The target is 6-carboxy-5,6,7,8-tetrahydropterin synthase from the Terrabacteria group.

Target sequence: MELKVHKLHYYLNSRHSIDNSIENAHSHTFSVGLYIEDKNNEKFLNIKKVNKVVSKYLNQFRGVLLNHKPAFQDRIPTIEHIGDLFYEELRLILMEHNYNLIQLDICENPLQIYSVSDRLW

Starting antibody Fv, each chain numbered sequentially: VH: QVQLVQSGAEVKKPGSSVKVSCKASGYSIDDLFLNWVRQAPGQGLEWIGQIDGDDGKTNYNAKFQGRVTITVDKSTTTAYMELSSLRSEDTAVYFCAGELDFGLPIDEFYWGQGTTVTVSS VL: DIQMTQSPSSLSASVGDRVTITCKASQDIDKLLAWYQQKPGKAPKFLIYYASSRAWGVPDRFSGSGSGTDFTLTISSLQPEDFATYFCQQGLSKPITFGQGTKLEIK

Computed backbone of the complex, before any changes:
């Protein structure tokens, strides 16, 4: 069986500090890529549904200092920790809609992408 | 906050059907999964199925597959659960329970007050 | 289907006691576990979500812990209004399943 996925792309404007000080907090535009396997028995991906769900999830982080979110109480919001959190949570959220999140990509800089995946593929 | 108000108690004969309503207010029904859960006298909770308030897709517990139909009417913001071929074992309190469709699984459920269905000859 | 097994089925305790109720999942459910309180004739009341987070308005004497397969609800100082039946619920997969319940009776 071949793996068939859609890649969807989102931007997130947010702030973070790698040393947990507000003095060193700065803004970034994070690029978030999702590789989604559609497990619904439909002819085409329901892009409106996926975009609604993902955008509502990401909106809680939009325009805030990530260091102050409860999810980052025990870990500094580095690109890797942000990626891990988003993968963990979006995978569970999307599963409720019969989508498998195969991989999440995140970067601040298109030359350096951090990826989290449920498999080697 | 989501409020769910259910229809009143019903007494039914074996072999008949019952249709229980659940009216949602305080939140868009488009943003809810609506679950149906029943509880027989002195027994635990049993999940019947759920409907996505946005696109109308359903998931049913295999135990009820073929006897249950869950629907939503967006114009009245009301979900319905119809159970057919009733037996005395179907005597229970039937609850609707709403959850946000973009929240983490196992986040807060909003429970209706319950509808007692009694099946007796 | 993921089976949820609660222990004990019932227990009696006095006001002020510390009580614990356990819930075991038949497979790893991460932290996708909720606890409910239900009084006779009432809808279940949400107590704990995500294994350990208290719902709005729940007293801090209620606490949850655990992950994977083994979970615990603790009431640190039992009050008269805590007489109820307690259920756990898994949220990892459908069908959504519940523990059989633990009936807490106050002596």
């Amino acid at each position: 069986m071949e793996l068939k996925v859609h890649k969807l792309h989102y931007y997130l404007n947010s702030r973070h500090s790698i040393d947990n000080s507000i003095e060193n907090a700065h803004s970034h535009t994070f690029s978030v890529g999702l590789y989604i396997e559609d497990k619904n028995n439909e002819k085409f991906l329901n892009i409106k549904k996926v975009n609604k769900v993902v955008s509502k999830y990401l909106n809680q982080f939009r325009g805030v200092l990530l260091n102050h979110k409860p999810a980052f109480q025990d870990r500094i919001p580095t690109i890797e920790h942000i990626g891990d959190l988003f993968y963990e949570e979006l995978r569970l959220i999307l599963m409720e809609h019969n989508y498998n999140l195969i991989q999440l990509d995140i970067c601040e800089n298109p030359l350096q992408i951090y990826s989290v995946s449920d498999r080697l593929w | 906050q989501v409020q769910l108000v259910q229809s009143g108690a019903e007494v039914k004969k074996p072999g008949s059907s019952v249709k229980v309503s659940c009216k949602a207010s305080g939140y868009s029904i488009d943003d809810l999964f609506l679950n149906w859960v029943r509880q027989a006298p002195g027994q635990g909770l049993e999940w019947i199925g759920q409907i996505d308030g946005d696109d109308g897709k359903t998931n049913y517990n295999a135990k009820f597959q073929g006897r249950v139909t869950i629907t939503v009417d967006k114009s009245t913001t009301t979900a319905y659960m119809e159970l057919s071929s009733l037996r005395s074992e179907d005597t229970a309190v039937y609850f609707c329970a709403g959850e946000l469709d973009f929240g983490l699984p196992i986040d807060e459920f909003y429970w209706g007050q319950g509808t007692t269905v009694t099946v007796s000859s | 289907d993921i089976q949820m097994t609660q222990s004990p089925s019932s227990l009696s305790a006095s006001v002020g006691d510390r009580v614990t109720i356990t819930c075991k999942a038949s497979q790893d459910i991460d932290k996708l576990l909720a606890w409910y309180q239900q009084k006779p004739g009432k809808a279940p009341k949400f107590l704990i979500y995500y294994a350990s987070s208290r719902a709005w308005g729940v007293p801090d004497r209620f606490s949850g812990s655990g992950s994977g397969t083994d979970f615990t609800l603790t009431i640190s100082s039992l009050q008269p209004e805590d007489f109820a039946t307690y259920f756990c619920q898994q949220g990892l997969s459908k069908p959504i399943t519940f523990g059989q319940g633990t009936k807490l009776e106050i002596k």

All structures and binding changes described here are predictions, not measurements.

## Candidate 1: heavy 102

Heavy Phe102Tyr adds a hydroxyl to a CDR-H3 ring that rests against target Val53 and Lys56. The calculation favors it, and it becomes the running best. Tyrosine keeps both contacts. Its hydroxyl may suit the polar surroundings, but no new interaction explains the gain.

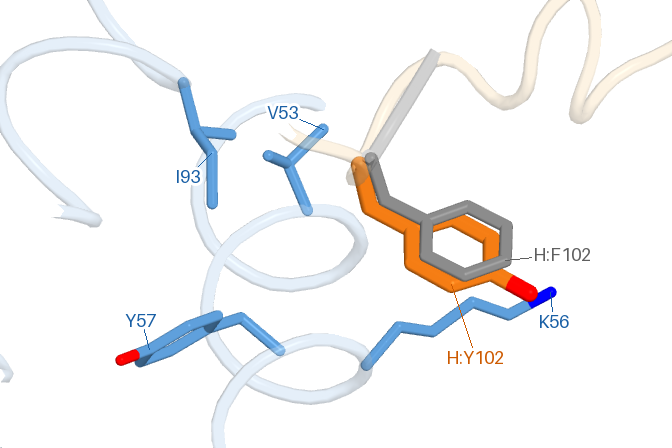
Heavy Phe102Tyr, old side chain gray and new orange, with target Val53, Lys56, Tyr57 and Ile93 in blue. Dashes in these pictures mark polar contacts in a single prediction; only those that persist from model to model count as bonds in the text.

## Candidate 2: heavy 31, 33 and 55

Heavy Asp31Pro, Phe33Tyr and Asp55Glu come together. Asp31 forms salt bridges with target Lys52 and Lys56, Phe33 lies against target Glu96 and His97, and Asp55 pairs with target Lys49. This candidate is expected to be a far weaker binder and is dropped. It cannot be placed reliably on the target. Proline removes a charge and may distort CDR-H1, though no one mutation can be blamed.

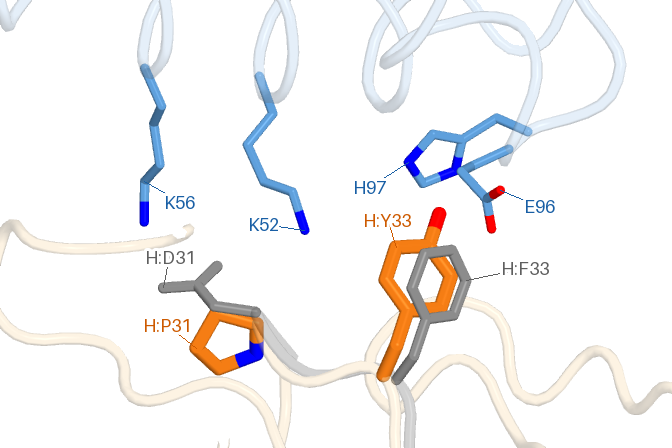
Heavy Asp31Pro and Phe33Tyr laid onto the earlier pose, with target Lys52, Lys56, Glu96 and His97.

## Candidate 3: light 94

Light Lys94Glu reverses the charge of a CDR-L3 residue salt-bridged to target Glu96. It is predicted to diminish binding sharply and is discarded. No trustworthy binding mode emerges, probably because an attraction to Glu96 becomes a repulsion.

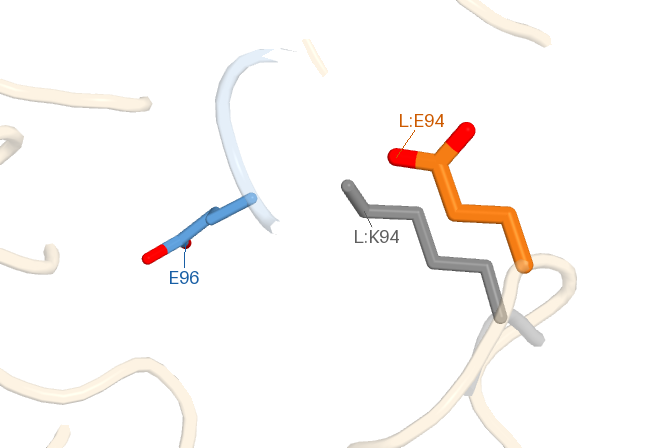
Light Lys94Glu with target Glu96.

## Candidate 4: heavy 54

Heavy Asp54Tyr replaces a CDR-H2 acid that touches target Lys49 and forms a salt bridge with target Lys52. The mutation is expected to enhance affinity and joins the running best.

Tyrosine lies against both lysines, heavy Asp55 gains packing with Lys49, and heavy Glu99 no longer sits close to the like-charged target Glu96. Lysine's long hydrocarbon stem offers a good surface for a ring. With other binder acids still serving these lysines, covering their stems plausibly outweighs one salt bridge.

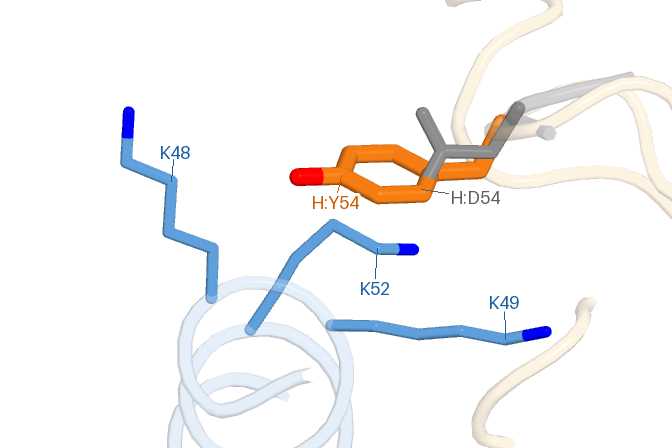
Heavy Asp54Tyr with target Lys48, Lys49 and Lys52.

## Candidate 5: heavy 33, 99 and 101

This candidate combines heavy Phe33Tyr, Glu99Arg and Asp101Asn. Phe33 touches target Glu96 and His97, while Glu99 has no consistent partner. Asp101 pairs with target Lys52 and meets target His97 through packing and a backbone hydrogen bond. The set is predicted to boost binding greatly, and all three mutations are carried forward.

Tyr33 keeps the ring contacts and adds a hydrogen bond to His97. Arg99 forms a salt bridge with Glu96. Asn101 trades its salt bridge for a hydrogen bond to Lys52 and keeps the backbone bond, though not the packing. A better charge match around Glu96 is a likely contributor, but the credit cannot be divided.

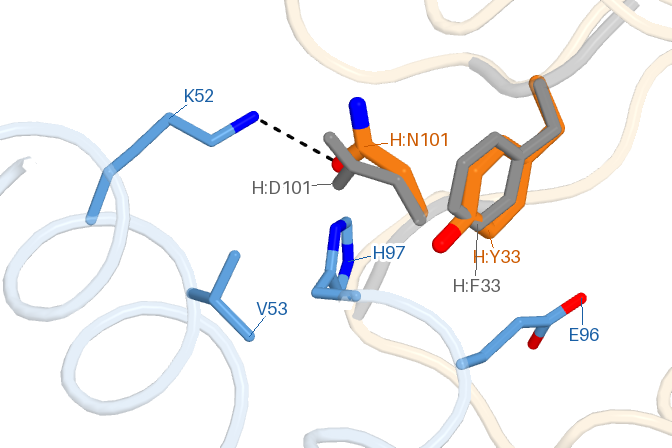
Heavy Asp101Asn and Phe33Tyr with target Lys52, Val53, Glu96 and His97.

## Candidate 6: heavy 33 and 55, light 50

Heavy Tyr33Gly and Asp55Ser accompany light Tyr50Phe. Tyr33 contacts target Glu96 and His97, Asp55 touches and pairs with target Lys49, and light Tyr50 has no lasting target contact. The calculation strongly disfavors the combination, which is set aside. Its placement is uncertain, perhaps because a ring and a salt-bridging acid disappear at once.

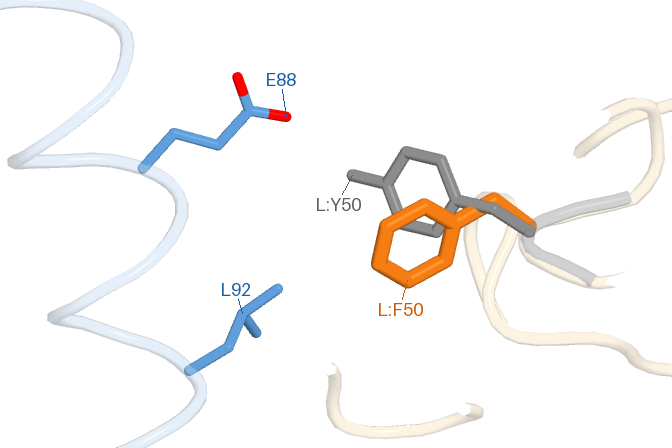
Light Tyr50Phe laid onto the earlier pose, with target Glu88 and Leu92.

## Candidate 7: heavy 109

Heavy Phe109Tyr alters a CDR-H3 residue that makes no regular contact with the target. Predicted binding is essentially unchanged, and the running best keeps phenylalanine. Tyrosine also stays clear of the target, so its hydroxyl presumably has little to offer.

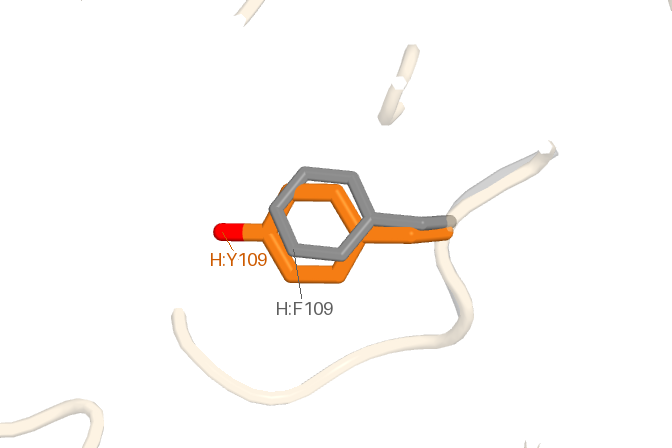
Heavy Phe109Tyr, with no target residue near enough to draw.

## Candidate 8: heavy 52

Heavy Asp52Ser removes a CDR-H2 carboxylate paired with target Lys49. It is expected to reduce affinity severely and is not kept.

Serine finds no stable partner, and heavy Lys57 now sits near Lys49, positive against positive. Heavy Asn101 gains packing with target His97, but heavy Tyr33 loses it, heavy Asp55 loses packing with Lys49, and the backbone hydrogen bond between heavy Asp30 and target Lys52 breaks. Asp52 appears to organize its neighbors as well as supply charge.

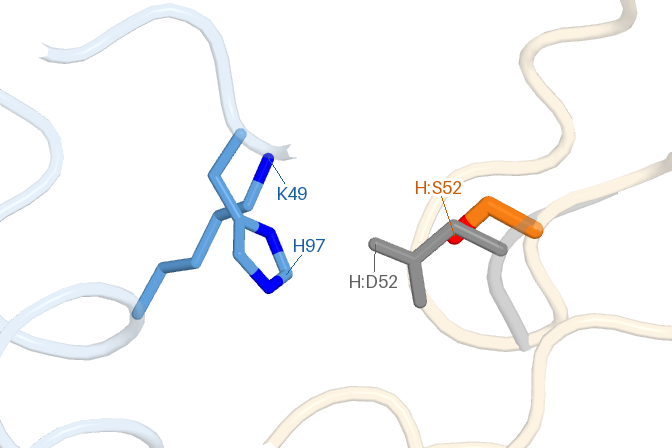
Heavy Asp52Ser with target Lys49 and His97.

## Candidate 9: heavy 52

Heavy Asp52Glu lengthens the same partner of target Lys49 by one methylene. A weaker binder is expected, so aspartate stays.

Glutamate keeps the salt bridge and adds a hydrogen bond to target His97. Yet heavy Lys57 again approaches Lys49, heavy Asp55 loses its packing there, and heavy Asp30 and Asn101 lose their hydrogen bonds to target Lys52. Keeping the charge seems to limit the damage, while the surrounding network apparently needs the shorter reach.

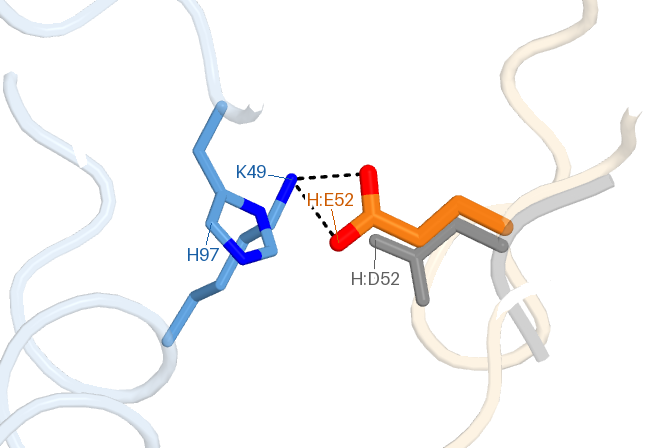
Heavy Asp52Glu with target Lys49 and His97.

## Candidate 10: heavy 54, 57 and 101

Heavy Tyr54Glu, Lys57Glu and Asn101Asp introduce three acids. Tyr54 covers target Lys49 and Lys52, Lys57 bonds to target Asn40 and Glu42, and Asn101 hydrogen-bonds to target Lys52 and His97. Binding is predicted to diminish greatly, leaving the running best in place.

The antibody shifts, and each acid finds a target lysine: Glu54 pairs with Lys52 and Lys56, Glu57 with Lys49, and Asp101 with Lys56. However, heavy Asp30 and Asp31 lose their bonds to Lys52, and heavy Tyr33 leaves target Glu96. The new salt bridges seemingly cannot make up for the disrupted fit.

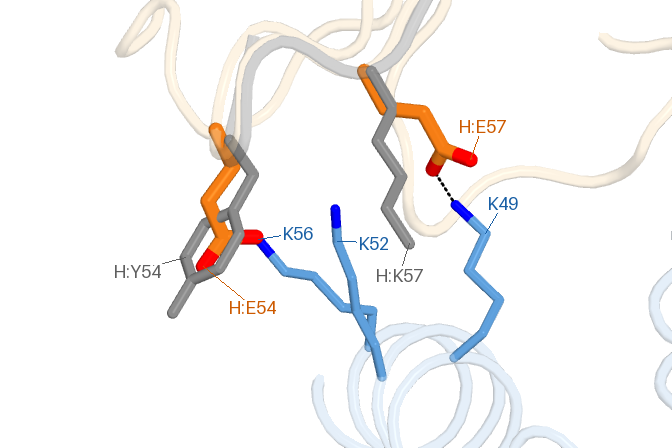
Heavy Tyr54Glu and Lys57Glu with target Lys49, Lys52 and Lys56, the old binder laid onto the new pose.

## Candidate 11: heavy 33

Heavy Tyr33Ser keeps a hydroxyl but removes the CDR-H1 ring that lies against target Glu96 and His97 and hydrogen-bonds to the latter. It is heavily disfavored by the calculation and goes no further. Serine engages neither residue, and the salt bridge from heavy Arg99 to Glu96 also vanishes. The ring probably both fills space and steadies that pair.

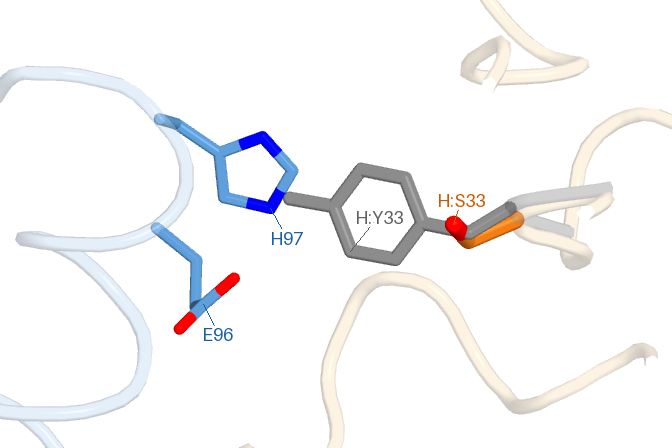
Heavy Tyr33Ser with target Glu96 and His97.

## Candidate 12: heavy 34

Heavy Leu34Phe enlarges a CDR-H1 residue with no persistent target contact. The calculation is indifferent, and leucine remains. Phenylalanine does not engage the target either, which likely explains the neutral result.

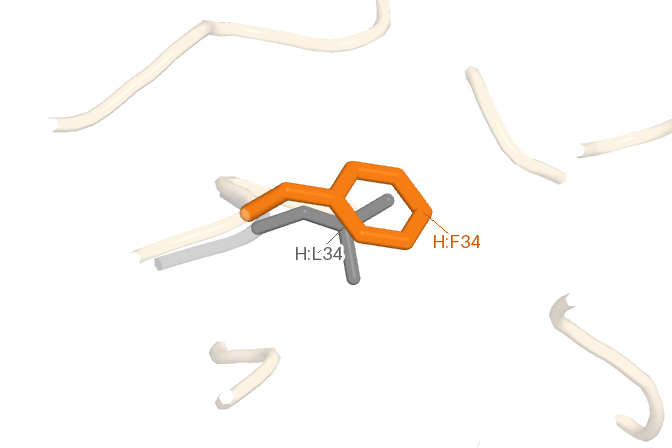
Heavy Leu34Phe, with no target residue within drawing range.

## Candidate 13: heavy 99

Heavy Arg99Pro replaces the CDR-H3 partner of target Glu96. A large reduction in affinity is expected, so arginine is retained. The modelled complex is unreliable. Proline cannot form the salt bridge and may also bend the base of the loop.

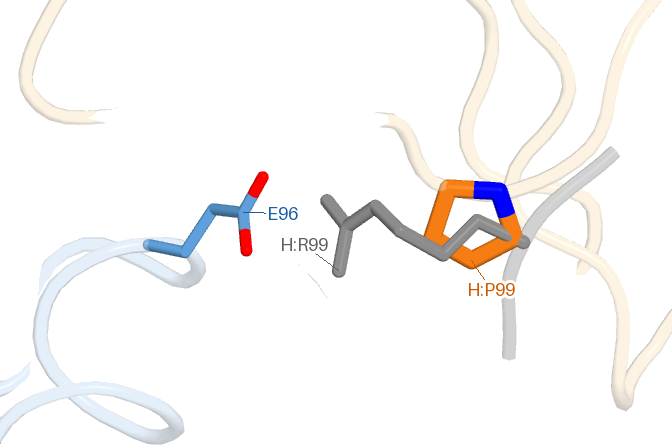
Heavy Arg99Pro laid onto the earlier pose, with target Glu96.

## Candidate 14: heavy 33, 54 and 104

Heavy Tyr33Ile, Tyr54Val and Leu104Glu change all three heavy loops. Tyr33 meets target Glu96 and His97, Tyr54 covers target Lys49 and Lys52, and Leu104 rests against target Glu89 and Leu92. The candidate is expected to be a much weaker binder and is abandoned.

In a shifted pose, Ile33 keeps its packing but cannot hydrogen-bond to His97, Val54 reaches only Lys49, and Glu104 bonds to target Gln60. Heavy Asp30 and Asp31 lose their bonds to Lys52. Smaller side chains and an acid repelled by Glu89 could each contribute.

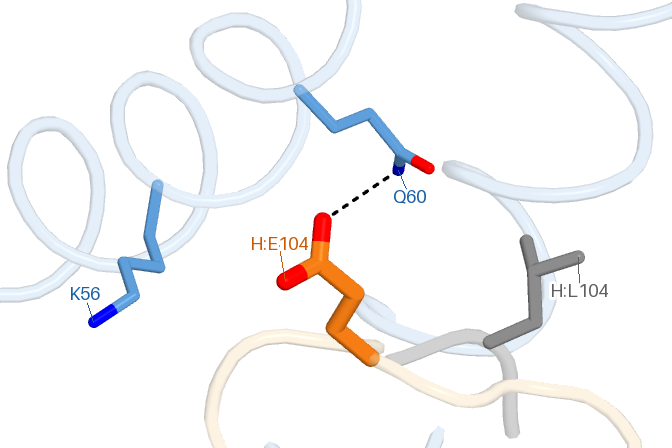
Heavy Leu104Glu with target Lys56 and Gln60, the old binder laid onto the new pose.

## Candidate 15: heavy 102

Heavy Tyr102Lys substitutes a flexible cation for the ring against target Val53 and Lys56. The calculation disfavors it by a wide margin, and tyrosine stays. No dependable pose is found, plausibly because ring packing is lost and a positive charge lands beside the target's lysines.

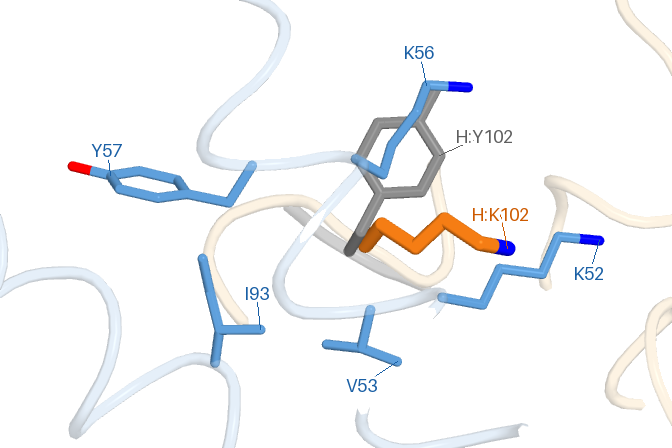
Heavy Tyr102Lys with target Lys52, Val53, Lys56, Tyr57 and Ile93.

## The resulting design

Candidate 5 is the overall best, carrying heavy Phe33Tyr, Asp54Tyr, Glu99Arg, Asp101Asn and Phe102Tyr. Its interface is modelled with confidence, and it is expected to be a far stronger binder than the starting antibody.

Its sequence: VH: QVQLVQSGAEVKKPGSSVKVSCKASGYSIDDLYLNWVRQAPGQGLEWIGQIDGYDGKTNYNAKFQGRVTITVDKSTTTAYMELSSLRSEDTAVYFCAGRLNYGLPIDEFYWGQGTTVTVSS VL: DIQMTQSPSSLSASVGDRVTITCKASQDIDKLLAWYQQKPGKAPKFLIYYASSRAWGVPDRFSGSGSGTDFTLTISSLQPEDFATYFCQQGLSKPITFGQGTKLEIK

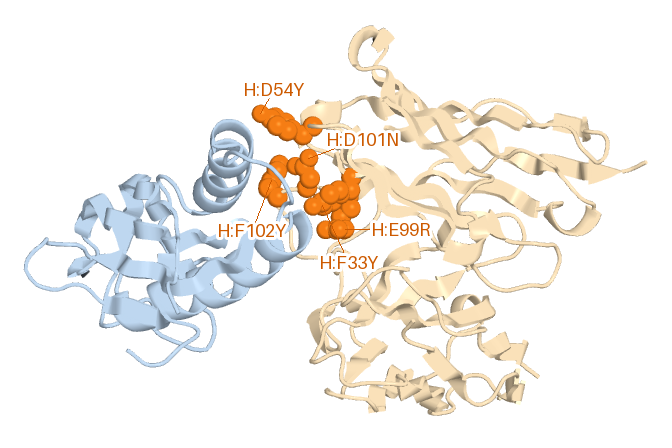
The whole complex, target pale blue and binder pale orange, with side chains that differ from the start as orange spheres.

## What the predictions favor

The target presents two contrasting helical patches. Against its basic patch of Lys49, Lys52 and Lys56, the predictions favor acids mixed with rings: aspartate specifically at heavy 52, and tyrosines at heavy 54 and 102. Heavy Asp31, Asp55 and Asn101 complete this network, although none is tested alone.

Around target Glu96 and His97, they favor positive side chains at heavy 99 and light 94, with tyrosine at heavy 33. Heavy Leu104, heavy Pro105 and light Leu32 provide nonpolar cover for target Leu92.

The predictions argue against an acid facing Glu96, a cation at heavy 102, proline at heavy 99, shrinking the ring at heavy 33, and adding several acids at the expense of established contacts. The substitutions tried at heavy 34 and 109, away from the target, bring no predicted benefit.